The target is a VOC family protein from an unclassified Shimia, possibly one domain of it: MALAALTNIITLSISVSDRHASAAWFEEKLGFTLRYHLDDVGWSELNTKTDGVILGMGEQAEPKPGNCVPVFGVEDMEAARSALEAANVRFDGPTQEIPEMVKLATFYDPDNNAFMLAQDLSSQ

The starting antibody Fv, numbered sequentially along each chain, is: VH: EVQLVESGGSVVQPGRALRLSCAASGITFSKYFMYWVRQAPGKGLEWLGVILRSGSKAYYADSVKGRFTISRDNSKNTLYLQMNSLRIEDTAVYYCAKNEDNFFNLYANLDVWGQGTTVTVSS VL: QSVLTQPRSVSGSPGQSVTISCTGTSSVLGGDSYVSWYQQHPGKAPKFMIYDNYKRASGVPDRFSGSKSGNTASLIISGLQAEDEADYYCSSDIQFGVLVFGGGTQLTVL

Here is the predicted structure of the unmutated complex.
């Protein structure tokens, strides 16, 4: 049994310099479609051609190559984080919460690859 | 070179209003959270509020909530602080500051500050 | 008073080390919370020094270091120099969109 209860959605998160331009680029080149822009926090999501896989774009002034971070959905951030920490999984700082939007937490595998957990708060 | 320059500080009477501005250069202004912080004479730093990238959402310290309004005009690279119903205890140097450029870490890491503008509230 | 408590003043001689503490309750500084440190010389704006408890901001000499244990964050200045005489503030996010500063510590270099 898995220690954390994940949803069936994965977001591939990248950093980009201009989220609106990148959304247009992915639409033209790969046929992705816009889900939404959240301009206040600099985040956008695109539907990919693969069911259950979303491309997320965080805006950053100088994004570096190789910046993709997989994001796993959870229904209960506190339960998932507690179970993983009890198993000695290392997290990067506190769980971030944007009220009525999302909870985010970054963790690392044994090779220090970064991953995130995300709990959607928008329908709660 | 990133620069933040505050302006609009003056001497005003209690109960009056005043609008401060913070002009930003050397950055893509709309990509950053922006902050106001003040410092009363001989006192410490006091966070006043933060405004998110688009300007549609702002958060305030309890000490100024309801009296102060933060806004921004991203087309002019300018942050504003509208201060209403000014009190003697609002006398301070007012600083604007920006967050560090890292969308994965939304903590308030105020990496660039303006030099401040002085507001004096006295009879 | 701030929810982050700092000593009003500390002092040291050139070449010595000093430690400036920043203490909060477990709800403010406990667990995984992050603390930043700012330096302010008289008449100047604050300067960003330390973030994420221990990471130095760009251009900050490595004689400045930070740590956090339990509910106490510490700024350590080794090899003290005259130019380090300034006020020092800790800060932490209590929650999204709510930032607090400590009351500040005046460092005197004798």
């Amino acid at each position: 049994m898995a220690l954390a209860a994940l949803t069936n959605i994965i977001t591939l998160s990248i950093s980009v310099s201009d989220r609106h331009a990148s959304a247009a680029w992915f639409e033209e080149k790969l046929g992705f479609t816009l889900r939404y822009h959240l301009d206040d926090v600099g985040w956008s999501e695109l539907n990919t051609k693969t069911d259950g896989v979303i491309l997320g774009m965080g805006e950053q002034a100088e994004p570096k190559p190789g910046n993709c971070v997989p994001v796993f959905g959870v229904e209960d951030m506190e339960a998932a984080r507690s179970a993983l920490e009890a198993a000695n999984v290392r997290f990067d700082g506190p769980t971030q919460e944007i009220p009525e939007m999302v909870k985010l937490a970054t963790f690392y595998d044994p090779d220090n690859n970064a991953f995130m957990l995300a709990q959607d708060l928008s329908s709660q | 070179e990133v620069q933040l320059v505050e302006s609009g500080g003056s001497v005003v009477q209690p109960g009056r209003a005043l609008r401060l501005s913070c002009a930003a250069s050397g950055i893509t202004f709309s990509k950053y959270f922006m902050y106001w912080v003040r410092q009363a004479p001989g006192k410490g730093l006091e966070w006043l509020g933060v405004i998110l990238r688009s300007g549609s959402k702002a958060y305030y310290a309890d000490s100024v909530k309801g009296r102060f309004t933060i806004s921004r005009d991203n087309s002019k690279n300018t942050l504003y602080l509208q201060m209403n119903s000014l009190r003697i205890e609002d006398t301070a140097v007012y600083y604007c500051a920006k967050n560090e450029d890292n969308f994965f870490n939304l903590y308030a890491n105020l990496d660039v500050w303006g030099q401040g503008t002085t507001v004096t509230v006295s009879s | 008073q701030s929810v982050l408590t700092q000593p009003r003043s500390v002092s040291g001689s050139p070449g010595q080390s000093v430690t400036i503490s920043c203490t909060g309750t477990s709800s403010v500084l406990g667990g995984d919370s992050y603390v930043s440190w700012y330096q302010q010389h008289p008449g100047k704006a604050p300067k960003f020094m330390i973030y994420d408890n221990y990471k130095r901001a760009s251009g900050v000499p490595d004689r400045f270091s930070g740590s956090k244990s339990g509910n106490t964050a510490s700024l350590i200045i080794s090899g003290l120099q005259a130019e380090d005489e300034a006020d020092y503030y800790c800060s932490s996010d209590i929650q999204f969109g709510v930032l607090v500063f400590g009351g500040g510590t005046q460092l005197t270099v004798l």

All structures here are computer models, and every effect on binding is predicted from them rather than measured.

## Mutant 1: heavy 33 and 103

Heavy Phe33Trp with heavy Phe103Pro is predicted to destabilize the complex relative to the starting design, our first incumbent. Phe33 rests on target Val41, which the larger tryptophan only grazes. In CDR-H3, proline gives up the phenyl ring's contact with target Trp43 and lies along target Gly58 to Gln60. Either loss of hydrophobic packing could be responsible.

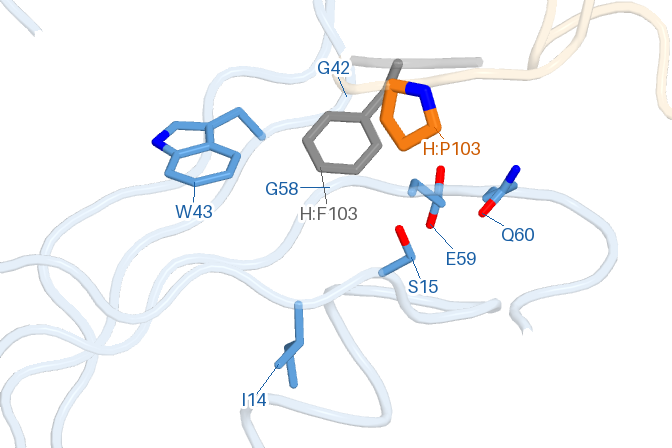
Heavy Phe103Pro near target Trp43 and Gly58 to Gln60, with the old side chain gray, the new one orange and target residues blue. The close-ups each come from a single predicted structure, whose polar contacts are dashed; the text goes by what most predictions agree on, which may be fewer bonds.

## Mutant 2: heavy 53 and light 95

Heavy Arg53Phe plus light Gln95Arg is predicted to be neutral, and neither edit is kept. Phenylalanine preserves the CDR-H2 packing on target Asp40 to Gly42 but loses arginine's salt bridge to target Glu59. Heavy Lys31 takes over that pairing, and a like-charge approach to target Arg19 disappears, both of which may compensate. Light 95 makes no lasting contact in either form.

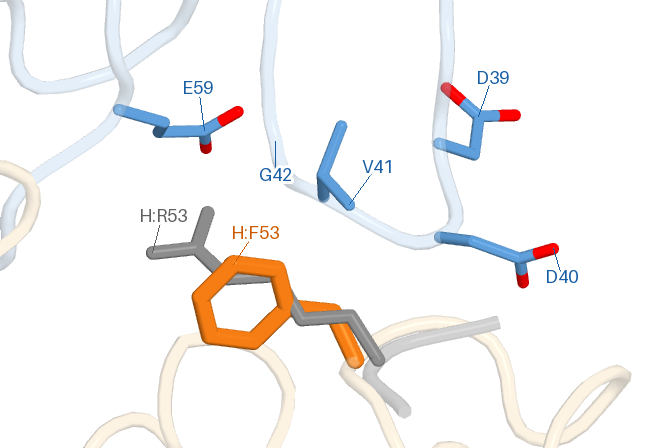
Heavy Arg53Phe beside target Asp39 to Gly42 and Glu59.

## Mutant 3: heavy 57

Heavy Lys57Met leaves predicted binding essentially unchanged, so the incumbent stays. Methionine lies against target Asp40, which lysine only brushes, but heavy Phe33 loses target Val41. The two changes may cancel.

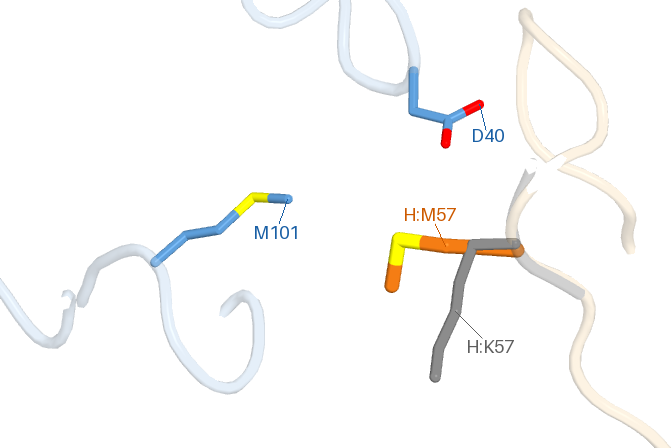
Heavy Lys57Met with target Asp40 and Met101.

## Mutant 4: heavy 30 and 56

Together, heavy Ser30Arg and heavy Ser56Lys are predicted to stabilize the complex, and this mutant becomes the incumbent. Ser30 in CDR-H1 has no regular partner, whereas the long, positive arginine forms salt bridges with target Asp18 and Glu59. Lys56 gives up serine's hydrogen bond to target Asp40. Elsewhere, heavy Asn102 gains target Gln60 and heavy Phe103 gains target Met101. Charge pairing is a plausible explanation, though neither edit is tested alone.

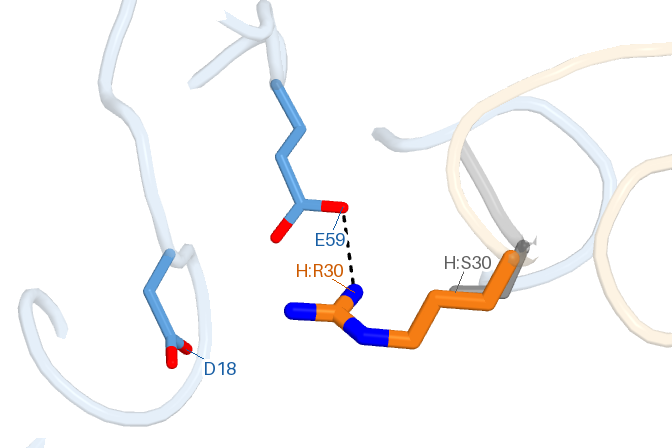
Heavy Ser30Arg with target Asp18 and Glu59.

## Mutant 5: heavy 103

On its own, heavy Phe103Pro gives a poorer predicted binder. In the incumbent, the ring sits among target Val41, Trp43, Ile98, Met101 and Leu104, and its backbone hydrogen-bonds to target Gln96. Proline, small and lacking an amide hydrogen, contacts target Gly58 and Gln60 instead. Leaving the hydrophobic pocket is the likely cost.

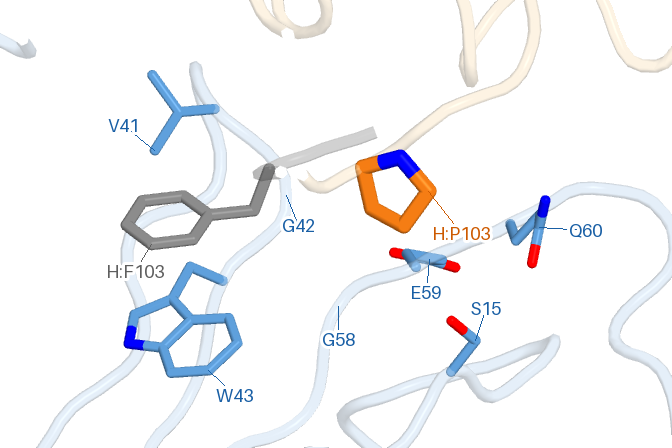
Heavy Phe103Pro among target Val41, Trp43 and Gly58 to Gln60.

## Mutant 6: heavy 103

Heavy Phe103Tyr is predicted to be deleterious. Tyrosine adds only a hydroxyl, yet it leaves the hydrophobic pocket to hydrogen-bond with target Ser13 and lie against target Ser15, Gly58 and Gln60. The new polar contact apparently cannot replace the lost nonpolar packing.

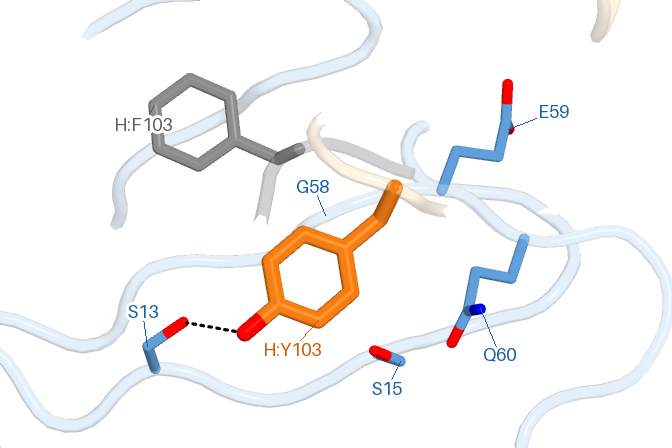
Heavy Phe103Tyr near target Ser13, Ser15 and Gly58 to Gln60, with the old binder laid onto the new pose.

## Mutant 7: heavy 102 and light 96

Combining heavy Asn102Thr with light Phe96Trp is predicted to destabilize the complex. Threonine scarcely reaches asparagine's partner, target Gln60. In CDR-L3, tryptophan keeps the packing on target Ile98 and Pro99 and adds target Glu97. However, heavy Phe33 loses target Val41 and heavy Arg53 loses its salt bridge, so the cost may lie away from the edited sites.

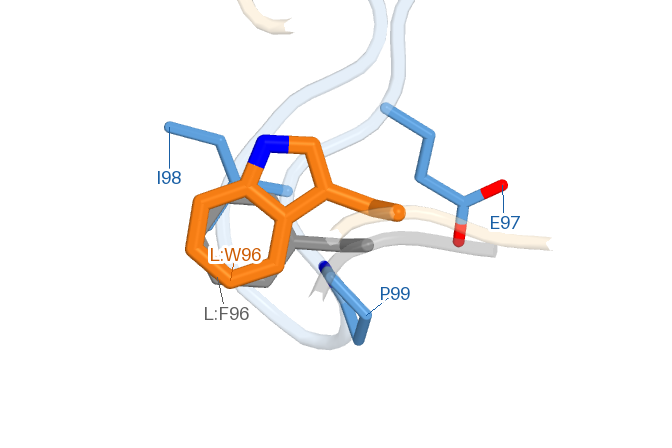
Light Phe96Trp against target Glu97, Ile98 and Pro99.

## Mutant 8: heavy 33

Heavy Phe33Trp alone is a poorer predicted binder than the incumbent. The indole trades packing on target Val41 for a hydrogen bond to the backbone of target Asp40, while heavy Arg53 loses its bond to the backbone of target Glu59. The extra bulk may disturb neighboring CDR-H2.

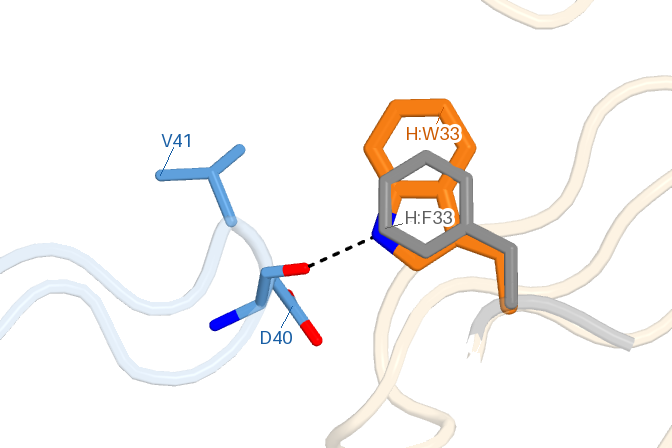
Heavy Phe33Trp beside target Asp40 and Val41.

## Mutant 9: light 96

The prediction for light Phe96Tyr is deleterious. Tyrosine retains target Ile98 and Pro99 and reaches target Val41, which heavy Phe33 loses. A hydroxyl may be unwelcome among these nonpolar groups, but the contacts offer no clear explanation.

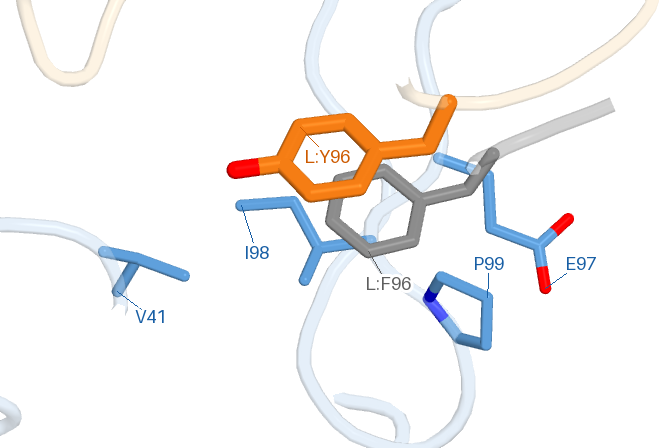
Light Phe96Tyr with target Val41 and Glu97 to Pro99.

## Mutant 10: heavy 104 and light 96

Heavy Phe104Met with light Phe96Leu is predicted to destabilize the complex severely. Phe104 spans target Ser13, Trp43 and Met116; methionine keeps only Met116 of these, adding a backbone hydrogen bond to target Gln96. Leucine exchanges target Ile98 and Pro99 for Glu97. Both replacements are hydrophobic, which suggests that the breadth of a ring matters at one or both sites.

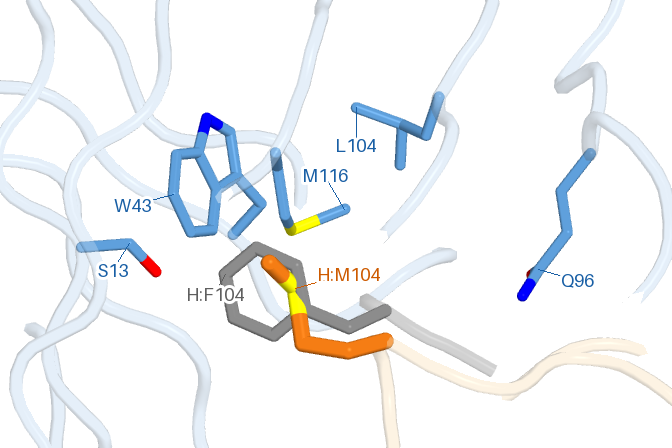
Heavy Phe104Met among target Ser13, Trp43, Gln96 and Met116.

## Mutant 11: light 32 and 34

Light Asp32Tyr and light Tyr34Lys, both in CDR-L1, make a poorer predicted binder. Tyr32 replaces a salt bridge to target Arg81 with a hydrogen bond to target Glu85 and packing on target Phe91. Lys34 pairs with target Asp92 but loses the old ring's packing on target Gly93 and Pro94 and its bond to the Gly93 backbone. An exposed salt bridge may be too little in return, although the edits cannot be separated.

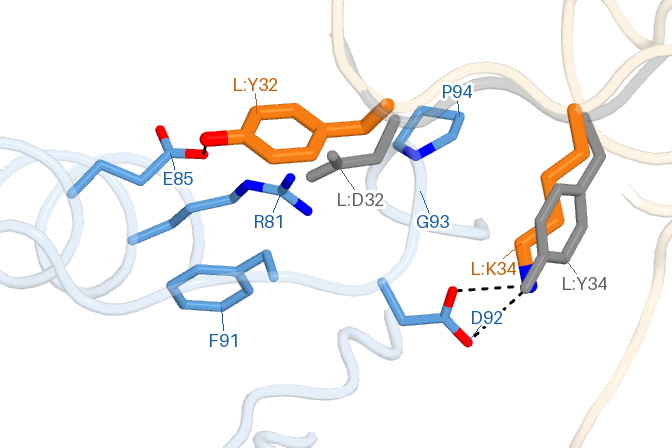
Light Asp32Tyr and Tyr34Lys near target Arg81, Glu85 and Phe91 to Pro94, with the old binder laid onto the new pose.

## Mutant 12: light 33 and 96

Pairing light Ser33Asp with light Phe96Ile is predicted to be deleterious. Position 33 only skims target Pro94 either way. Isoleucine keeps target Ile98 but shifts from Pro99 toward Gln96 and Glu97, and heavy Phe103 loses target Met101. Poorer coverage of this nonpolar patch may explain the result.

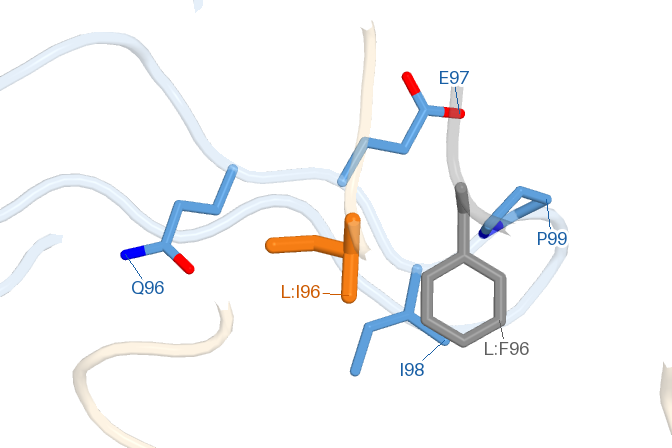
Light Phe96Ile along target Gln96 to Pro99.

## Mutant 13: heavy 104 and 106

Heavy Phe104Leu plus heavy Leu106Pro is a far poorer predicted binder. Leucine at 104 holds target Met116 but loses target Ser13 and Trp43. Proline at 106 loses target Ile98 and the backbone hydrogen bond to target Gln96. Heavy Phe103 also slips from target Met101 and Leu104, suggesting that the whole CDR-H3 tip fits less well.

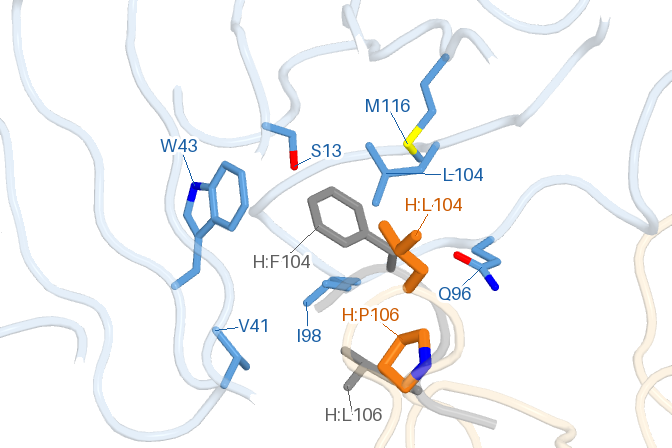
Heavy Phe104Leu and Leu106Pro with target Ser13, Trp43, Gln96, Ile98 and Met116.

## Mutant 14: heavy 54

Heavy Ser54Ala is predicted to be beneficial and joins Arg30 and Lys56 in a new incumbent. Alanine loses serine's side-chain hydrogen bond to target Asp40 but keeps the backbone bond and the packing on target Asp39 and Asp40. The backbones of heavy Gly55 and Lys56 now also bond to that Asp40. Removing the hydroxyl seems to let the CDR-H2 turn cradle the carboxylate.

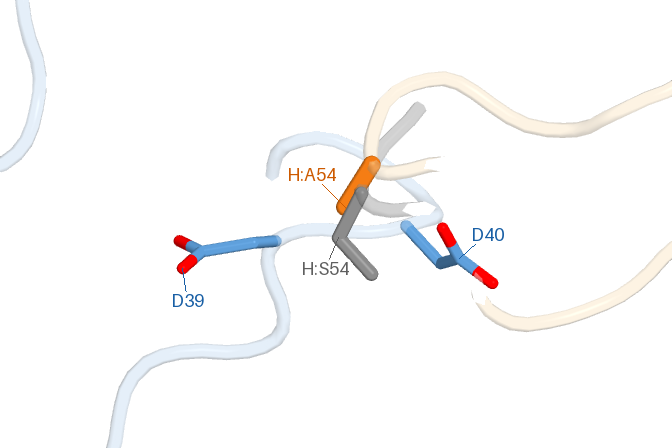
Heavy Ser54Ala beside target Asp39 and Asp40.

## Mutant 15: heavy 103 and light 32

Against this incumbent, heavy Phe103Pro with light Asp32Tyr is predicted to destabilize the complex. Proline again abandons the hydrophobic pocket, and heavy Phe104 loses target Met116. Tyr32 packs on target Arg81 and hydrogen-bonds to target Glu85 in place of the old salt bridge. Given mutant 5, proline is the likelier cause.

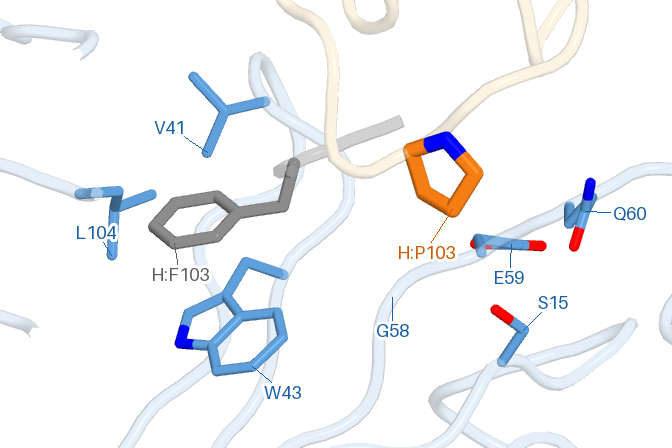
Heavy Phe103Pro with target Val41, Trp43, Gly58 to Gln60 and Leu104.

## Mutant 16: light 32

Light Asp32Gln is predicted to be neutral and is not kept. Aspartate is attracted to target Arg81 but lies near the like charge of target Glu85. Uncharged glutamine gives up the salt bridge, hydrogen-bonds to that glutamate and still packs on target Gly93 and Pro94, apparently an even trade.

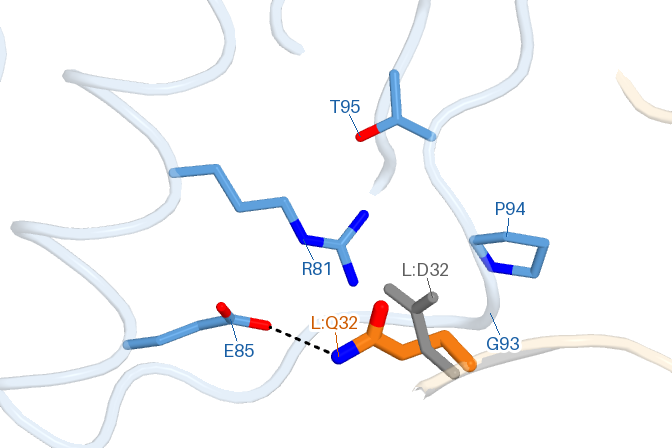
Light Asp32Gln near target Arg81, Glu85, Gly93 and Pro94.

## Mutant 17: light 96

Light Phe96Lys is predicted to be strongly deleterious. Lysine forms a salt bridge with target Glu97 but loses target Ile98 and Pro99. Nonpolar packing appears to be worth much more here than a charge pair.

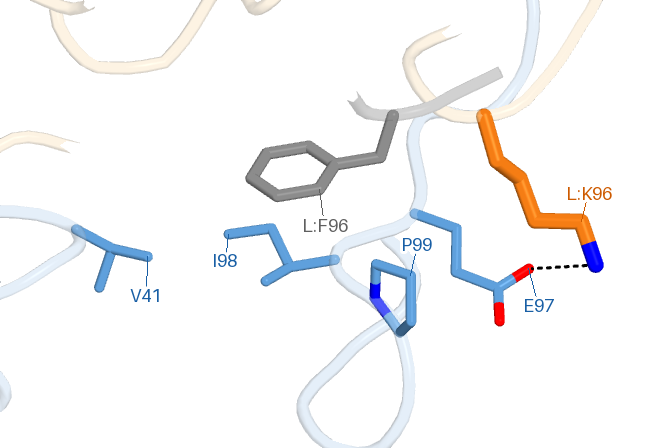
Light Phe96Lys with target Val41 and Glu97 to Pro99.

## The final design

The best design is mutant 14, a far better predicted binder than the start, carrying heavy Ser30Arg, Ser54Ala and Ser56Lys: VH: EVQLVESGGSVVQPGRALRLSCAASGITFRKYFMYWVRQAPGKGLEWLGVILRAGKKAYYADSVKGRFTISRDNSKNTLYLQMNSLRIEDTAVYYCAKNEDNFFNLYANLDVWGQGTTVTVSS VL: QSVLTQPRSVSGSPGQSVTISCTGTSSVLGGDSYVSWYQQHPGKAPKFMIYDNYKRASGVPDRFSGSKSGNTASLIISGLQAEDEADYYCSSDIQFGVLVFGGGTQLTVL

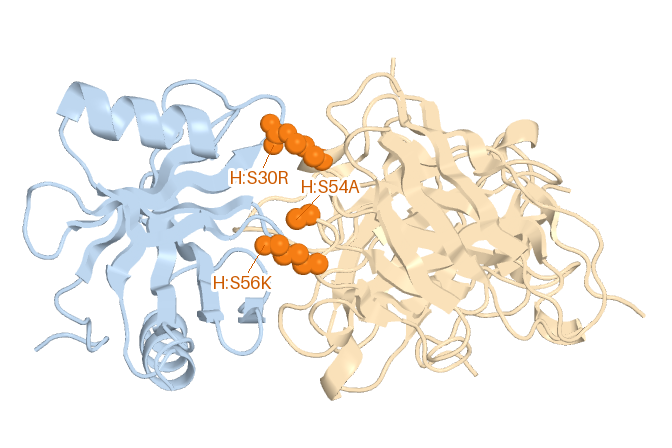
The whole final complex, with the target pale blue, the binder pale orange and side chains that differ from the start as orange spheres.

The predictions favor a hydrophobic core built on phenylalanines. Heavy Phe103 fills the pocket of target Val41, Trp43, Ile98, Met101 and Leu104, and light Phe96 covers target Ile98 and Pro99. Heavy Phe104 lies on target Ser13, Trp43 and Met116, with heavy Leu106 bonding to target Gln96 through its backbone, though these two positions are changed only in paired edits.

Around this core, the models favor a small nonpolar residue at heavy 54, with the CDR-H2 backbone gripping target Asp40. Arginine at heavy 30 faces target Glu59, sharing credit with heavy Lys56. Light Tyr34 lies on target Gly93 and Pro94, while light 32 accepts aspartate or glutamine and heavy 57 lysine or methionine.

The predictions argue against proline in the CDR-H3 tip, tryptophan at heavy 33, a hydroxyl on the ring at heavy 103 or light 96, and trading ring packing for a salt bridge.